The surface this nanobody covers is mostly helical, a mix of arginines, small polar residues and hydrophobic side chains, bordered by short stretches of loop. It belongs to a carboxymuconolactone decarboxylase family protein from Nonomuraea africana.

Target sequence: MFGGRPPVEQIALLVAQENGCTYCVSAHTLRGSRMGLTAEELLRTRAAQDDDVHVGAVLALTQAIVRTAGRVDSAALATARAAGVTDEEVAEIVAHIALNTLSNYFSHVAEPDLDFPEVSA

Starting nanobody: QVQLVETGGGLVQAGGSLRLSCAASGNISHFDSMGWYRQAPGKQRELVAAITEGGRANYADSVQGRFTISRDNAKNAVYLQMNSLTPEDTAVYFCNALYFFYGIFPVLREYWGQGTQVTVSS

Here is the predicted structure of the unmutated complex.
Amino acid sequence: MFGGRPPVEQIALLVAQENGCTYCVSAHTLRGSRMGLTAEELLRTRAAQDDDVHVGAVLALTQAIVRTAGRVDSAALATARAAGVTDEEVAEIVAHIALNTLSNYFSHVAEPDLDFPEVSA
Amino acid sequence: QVQLVETGGGLVQAGGSLRLSCAASGNISHFDSMGWYRQAPGKQRELVAAITEGGRANYADSVQGRFTISRDNAKNAVYLQMNSLTPEDTAVYFCNALYFFYGIFPVLREYWGQGTQVTVSS
């Protein structure tokens, strides 16, 4: 289970990147920095990478799910499981993709003012 | 309107200690994070320390081990205990708070205090 740890924020940032939501990328970049993620770690996250093998696998699977609309091949799932991604974590990843996609789409439609530093998706 | 008010700055000799406090006023229940930035003359503003609502703290390398951040969520307050101060710590210290609410419409707002001067003499 991820809880309120950096991987949850990293999933949110990656989903925002994949959906092209500059507002959301900007927001999650700022929030991630306040949780202790470095600028380099945030850039890696946007590329679905992390030096921690397990977190990197979580992000890679997240990206694969977003890009295929959930139709990931069995090799992608096997790779994630070999890196320690559990069935509970897969379900949690799918849930976070759905929640963040809702937010990304809503932000695209609403076009909220960006009152903090911009990070282009 | 949310206001952040810093207190505790001042003049202190090298090796001394100061404790900064910052309290938020206004109609906001919780901040996702609170923290402290500083800006020395001629330098860019830099993060000193930040602490999440759950209590996860992070620090700039230059203050690690000497400074301790803490917060009181009920009071919407954040504190910075600064020990073993050196003249390089001289700066204006700014309280910062990040409001984040993740409903169906995401809301993120950043708040800044006006700053409090910390001067560390030799």

Every structure and outcome here is computed rather than measured. Numbering runs sequentially along each chain, without an antibody scheme. Each mutant is made from the parent sequence, the best design so far, and compared with it.

## Mutant 1

Problem. Binder D32 forms a salt bridge with target R31, while I104 and F105 in the binder's CDR3 loop touch target F106 and P112, respectively. What do D32→N, I104→H and F105→Y do together?

Solution. The mutant comes out behind in the prediction and cannot be placed reliably on the target. Losing the charge pair may contribute, but no substitution is isolated.

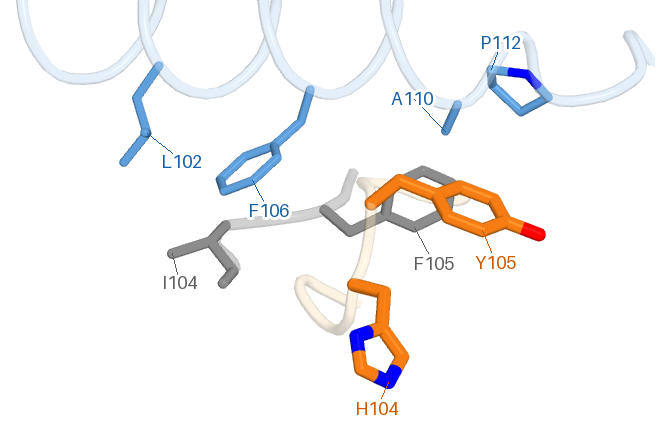
F105→Y and I104→H near target L102, F106, A110 and P112, with old side chains gray, new ones orange and target residues blue. Here and below, any dashes link polar atoms that lie close in one sampled model; the text goes by what most predictions agree on, which may be fewer bonds.

## Mutant 2

Problem. Binder E110, in CDR3, forms a salt bridge with target R34. What happens when E110→Q removes its charge?

Solution. The prediction puts it ahead, and Q110 joins the parent sequence. The glutamine rests against target L30, while target R34 loses binder Y37 and gains binder S33 and L47. That arginine may be better accommodated among its new partners.

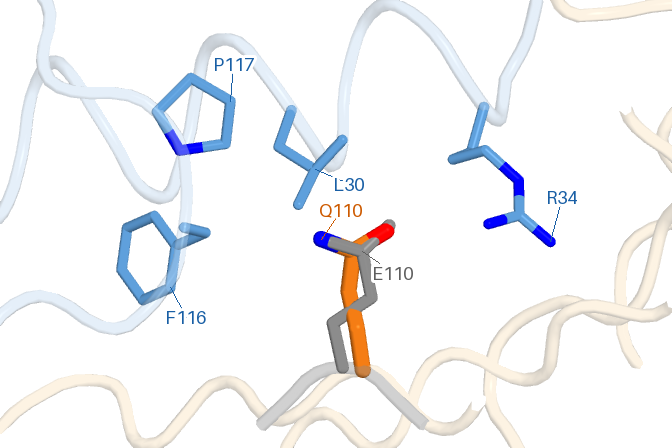
E110→Q near target L30, R34, F116 and P117.

## Mutant 3

Problem. Binder M34, in CDR1, only grazes target R34. How does M34→F fare?

Solution. It comes out about level and is not kept. Phenylalanine also just brushes the arginine, so this side chain probably adds little directly to the interface.

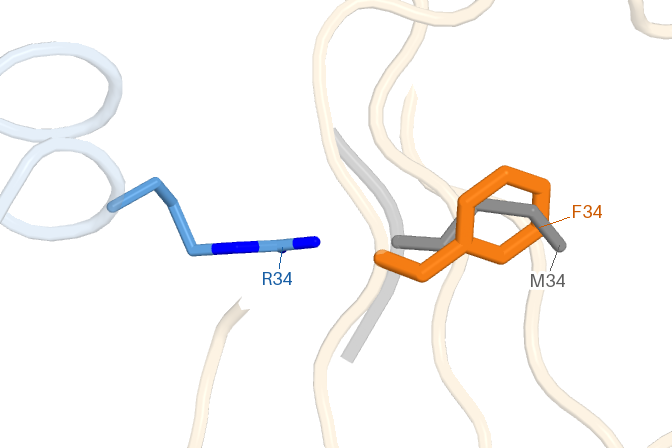
M34→F beside target R34.

## Mutant 4

Problem. Binder I104 lies against target F106, and its backbone hydrogen-bonds to target S103. Does moving the side chain's branch with I104→L matter?

Solution. The prediction is essentially unchanged, and isoleucine stays. Leucine preserves these contacts, suggesting that the exact shape is unimportant.

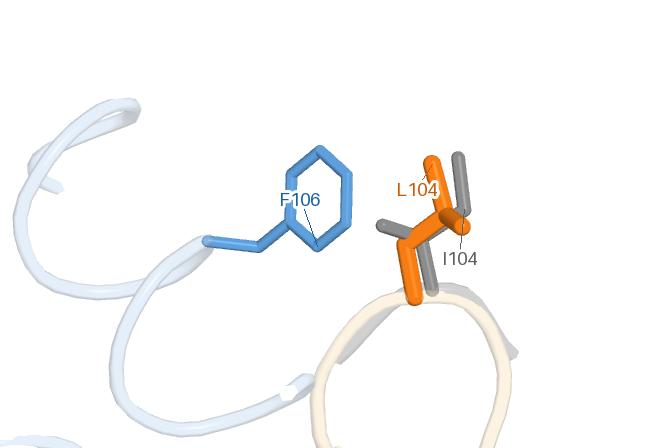
I104→L beside target F106.

## Mutant 5

Problem. What if I104→F puts an aromatic ring where the binder's isoleucine meets target F106?

Solution. Mutant and parent sequence finish roughly even, so nothing is carried forward. The ring touches target F106, but the backbone bond to target S103 is gone. Extra bulk seems to bring no net benefit.

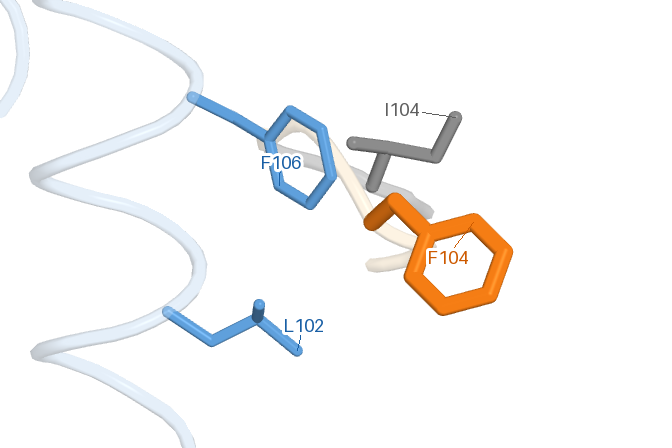
I104→F near target L102 and F106.

## Mutant 6

Problem. Binder S33, in CDR1, touches and hydrogen-bonds to target R34. What follows from S33→L?

Solution. Leucine falls behind in the prediction, and serine stays. The larger side chain reaches target R31, R34 and M35 but cannot form the hydrogen bond, and binder A50 loses touch with target R34. A small polar residue probably suits this spot better.

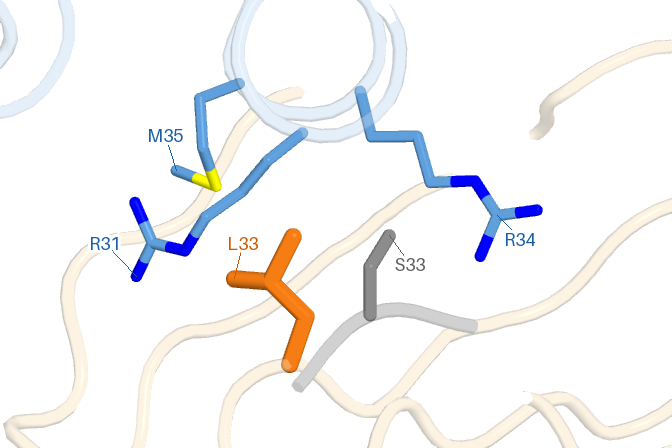
S33→L among target R31, R34 and M35.

## Mutant 7

Problem. Binder L98 touches target L30 and R34, binder F100 meets target H28 and R31, and binder R109 skims target D115. How do L98→I, F100→G and R109→G fare together?

Solution. They come out behind and are dropped. Binder I98 and G109 keep much the same partners as before, but G100 has no lasting contact. The missing ring is a plausible cause, though not isolated here.

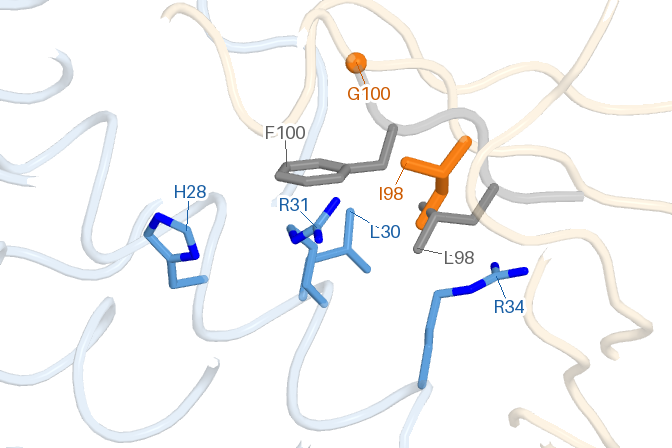
L98→I and F100→G near target H28, L30, R31 and R34.

## Mutant 8

Problem. Binder Y102 touches target L99 and hydrogen-bonds to target N100 and S103. Binder F105 meets target S103 and F106, and binder M34 grazes target R34. What comes of combining M34→F, Y102→Q and F105→Y?

Solution. This combination comes out ahead in the prediction and becomes the parent sequence. Binder Q102 hydrogen-bonds to target S103, binder Y105 touches target Y23, S103 and P112, and binder F34 remains marginal. This mutant alone cannot show which substitution is responsible.

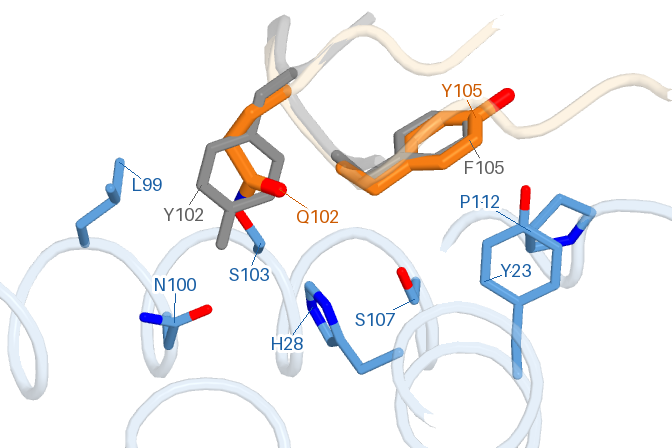
F105→Y and Y102→Q near target Y23, L99, N100, S103 and P112.

## Mutant 9

Problem. Binder Y105 now sits against target Y23, S103 and P112. What does removing its hydroxyl with Y105→F do?

Solution. The result is about level, and tyrosine stays. Phenylalanine keeps those partners and adds target F106. Since M34→F alone also changes little, Y102→Q is the likeliest source of the preceding gain, perhaps because a flexible amide fits near target S103 more easily than a ring.

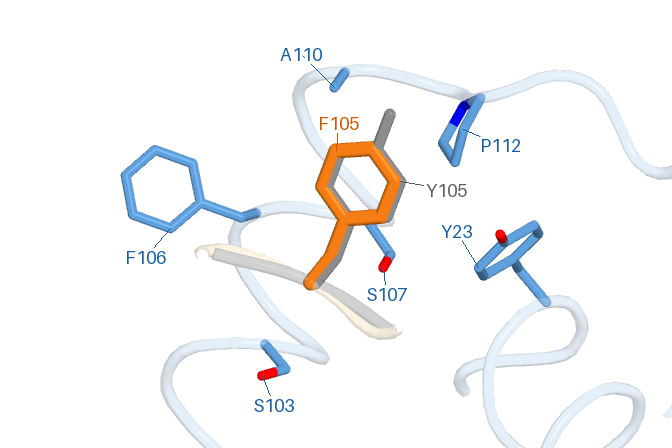
Y105→F near target Y23, S103, F106 and P112.

## Mutant 10

Problem. Binder F34 hardly reaches target R34. What happens when F34→G removes its side chain?

Solution. Glycine comes out behind in the prediction and is discarded, despite a new backbone hydrogen bond to target R34. Methionine and phenylalanine perform alike here, so hydrophobic bulk probably supports the nanobody's own fold.

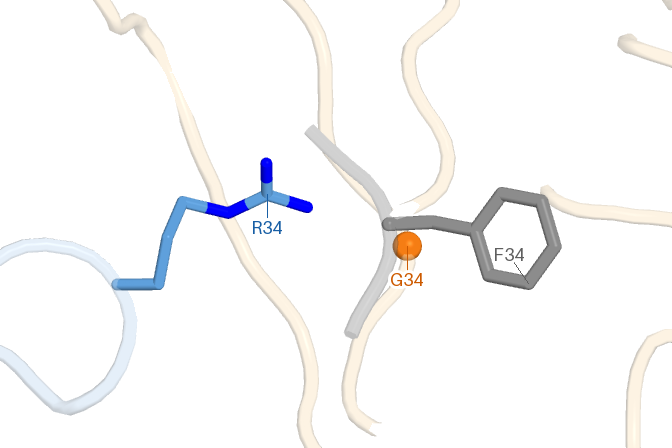
F34→G beside target R34.

## Mutant 11

Problem. Binder P106 touches target Y23, C24 and A27, and its backbone hydrogen-bonds to that tyrosine. Where does P106→I leave the design?

Solution. It moves ahead in the prediction, and I106 enters the parent sequence. Isoleucine keeps the backbone bond and the contacts with target Y23 and C24, while trading target A27 for H28 and S103. Binder G103 takes over from I104 in bonding to target S103. A larger hydrophobic side chain, free of proline's backbone constraint, may let the loop settle more snugly.

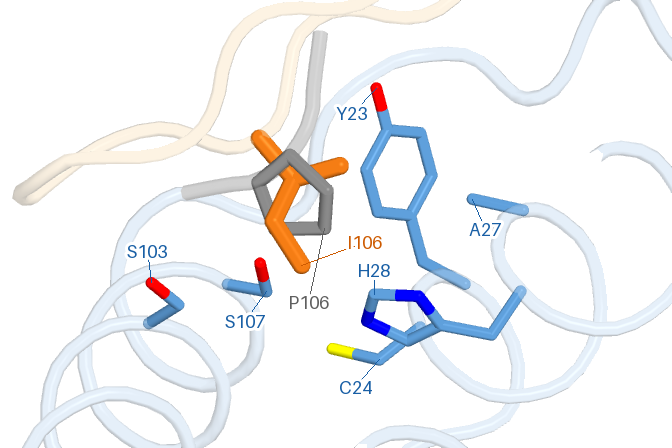
P106→I among target Y23, C24, A27, H28 and S103.

## Mutant 12

Problem. Binder F100 lies against target H28 and R31, and binder Y105 against target F106. Binder Q102 now touches target L99 and hydrogen-bonds to target N100 and S103. What do F100→W, Q102→N and Y105→S do?

Solution. The prediction puts them far behind, and none is kept. Binder W100 meets target A27 and H28, binder N102 finds no stable partner, and binder S105 only skims target S103. Backbone bonds from binder S33, G103 and I106 vanish too. Asparagine may be too short, but blame cannot be assigned to any single substitution.

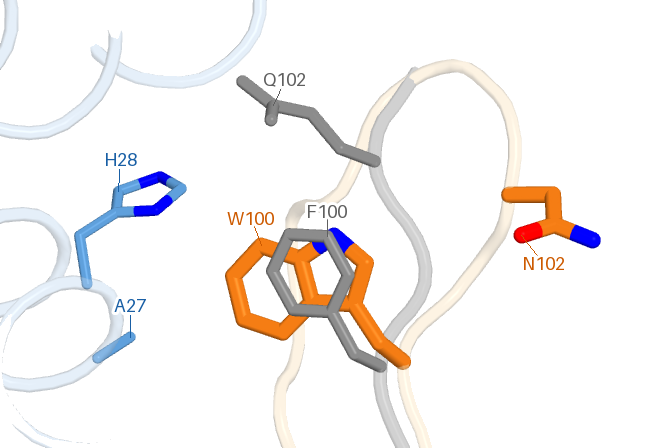
Q102→N and F100→W near target A27 and H28, with the old binder overlaid on the new pose.

## Mutant 13

Problem. Binder S33 hydrogen-bonds to target R34, which binder A50 also touches, and binder R56 sits near the similarly charged target R5. What results from S33→D, A50→G and R56→G?

Solution. This mutant trails by a wide margin in the prediction, so the parent sequence stands. Binder D33 forms a salt bridge with target R31 instead of bonding to target R34, which binder G50 scarcely reaches. Binder G56 has no lasting contact. Dismantling the surroundings of target R34 may outweigh both the new charge pair and any relief of repulsion.

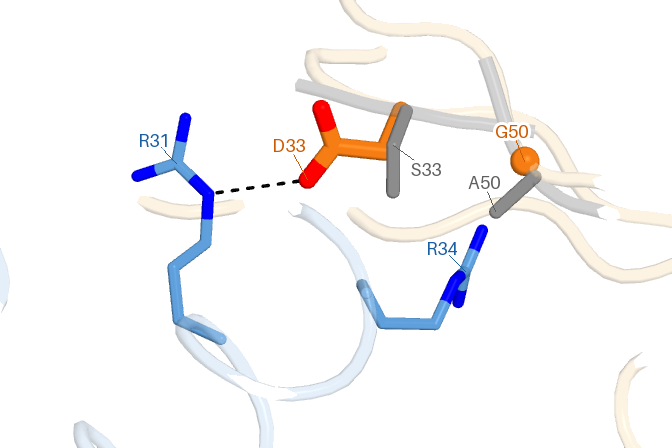
S33→D and A50→G near target R31 and R34.

## Mutant 14

Problem. The ring of binder F100 spans target H28 and R31. How does a smaller hydrophobic residue, F100→V, compare?

Solution. Valine comes out behind, and phenylalanine stays. Valine touches target R31 but misses H28, and binder D32 and L98 no longer nestle against that arginine. The ring's reach seems to matter, consistent with the earlier mutant carrying glycine here.

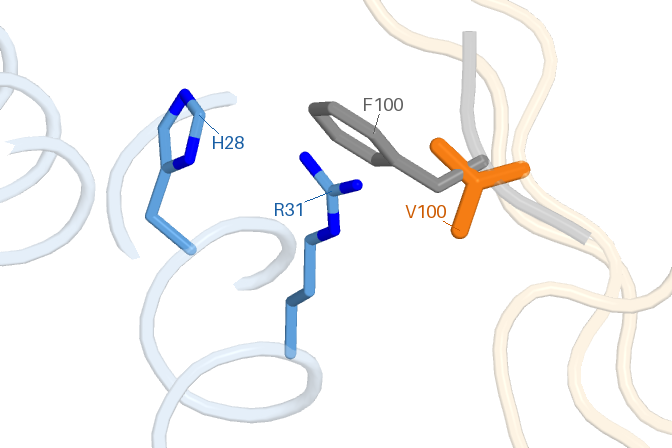
F100→V beside target H28 and R31.

## Mutant 15

Problem. With I106 in the binder, its neighbor Y105 leans on target F106. What does Y105→F do in this setting?

Solution. The prediction hardly moves, and tyrosine remains. Phenylalanine keeps the contact, and a salt bridge appears between binder R109 and target D115 without evident benefit. The hydroxyl again looks dispensable.

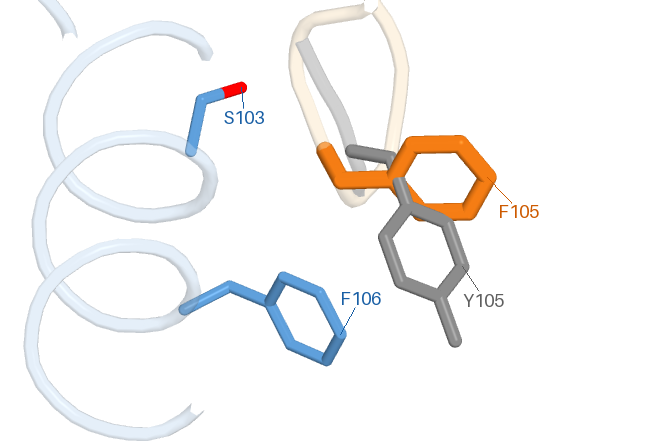
Y105→F near target S103 and F106.

## Mutant 16

Problem. Binder I104 also touches target F106. What happens with the smaller, more polar I104→T?

Solution. It finishes about even and is not adopted. Threonine still meets target F106, so a modest nonpolar surface appears sufficient.

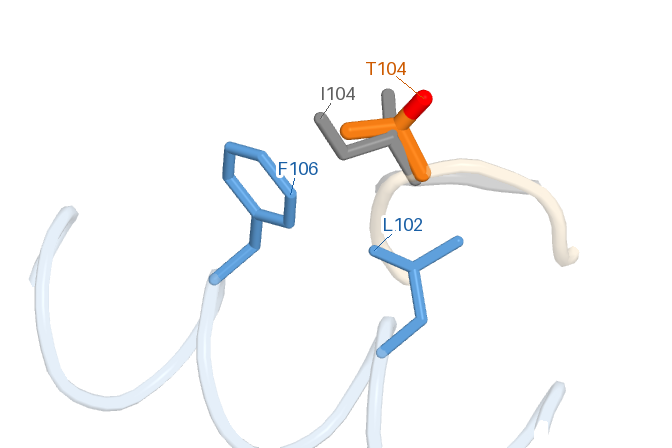
I104→T near target L102 and F106.

## Mutant 17

Problem. Binder D32 rests against target R31 in a salt bridge. What is the effect of the longer, uncharged D32→Q?

Solution. Glutamine lands behind in the prediction, and aspartate stays. The amide only grazes target R31, which also loses contact with binder L98. The charge pair probably holds that arginine in place, a reading that also fits the first mutant's asparagine.

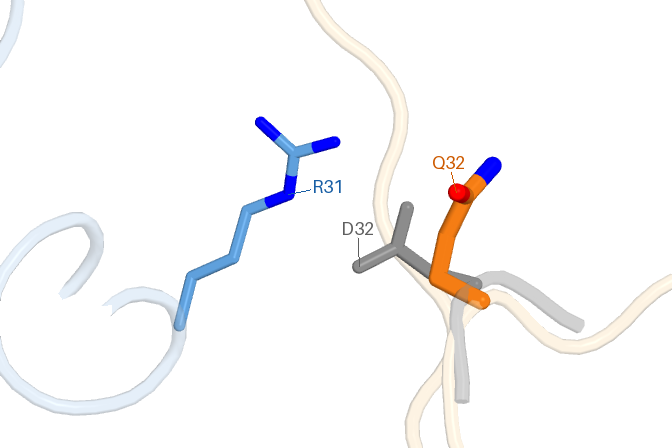
D32→Q beside target R31.

## The resulting design

The best design overall is mutant 11: QVQLVETGGGLVQAGGSLRLSCAASGNISHFDSFGWYRQAPGKQRELVAAITEGGRANYADSVQGRFTISRDNAKNAVYLQMNSLTPEDTAVYFCNALYFFQGIYIVLRQYWGQGTQVTVSS

It carries M34→F, Y102→Q, F105→Y, P106→I and E110→Q. It comes out far ahead of the starting nanobody in the prediction, with a confidently modelled interface.

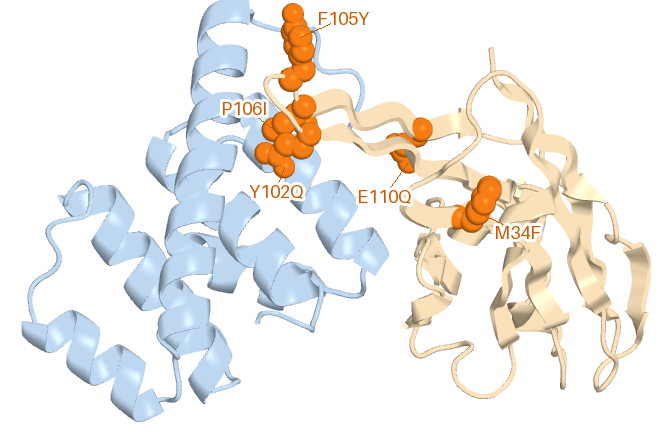
The whole final complex, with the target pale blue, the binder pale orange and side chains that differ from the start as orange spheres.

## What this target wants

Around target R31, the predictions favor an aspartate at binder position 32 and a phenylalanine at binder position 100, whose ring also reaches target H28. Around target R34 they favor uncharged partners: hydrogen bonds from binder S33, N58 and N96, and nonpolar contact from binder L47, A50 and L98. Glutamine is preferred at binder position 110, even though glutamate offers a salt bridge.

Along CDR3, the predictions favor binder I106 against target Y23, C24 and H28, and probably the amide of binder Q102 beside target N100 and S103. The positions facing target F106 are more forgiving. Binder position 104 accepts isoleucine, leucine, phenylalanine or threonine, and 105 accepts phenylalanine or tyrosine.

In the binder, the predictions argue against neutralizing D32, putting leucine at 33, shrinking F100, or stripping the side chain from position 34, however little it touches the target. They most strongly disfavor the combined substitutions that disrupt the surroundings of target R34 or the hydrogen bonds of CDR3.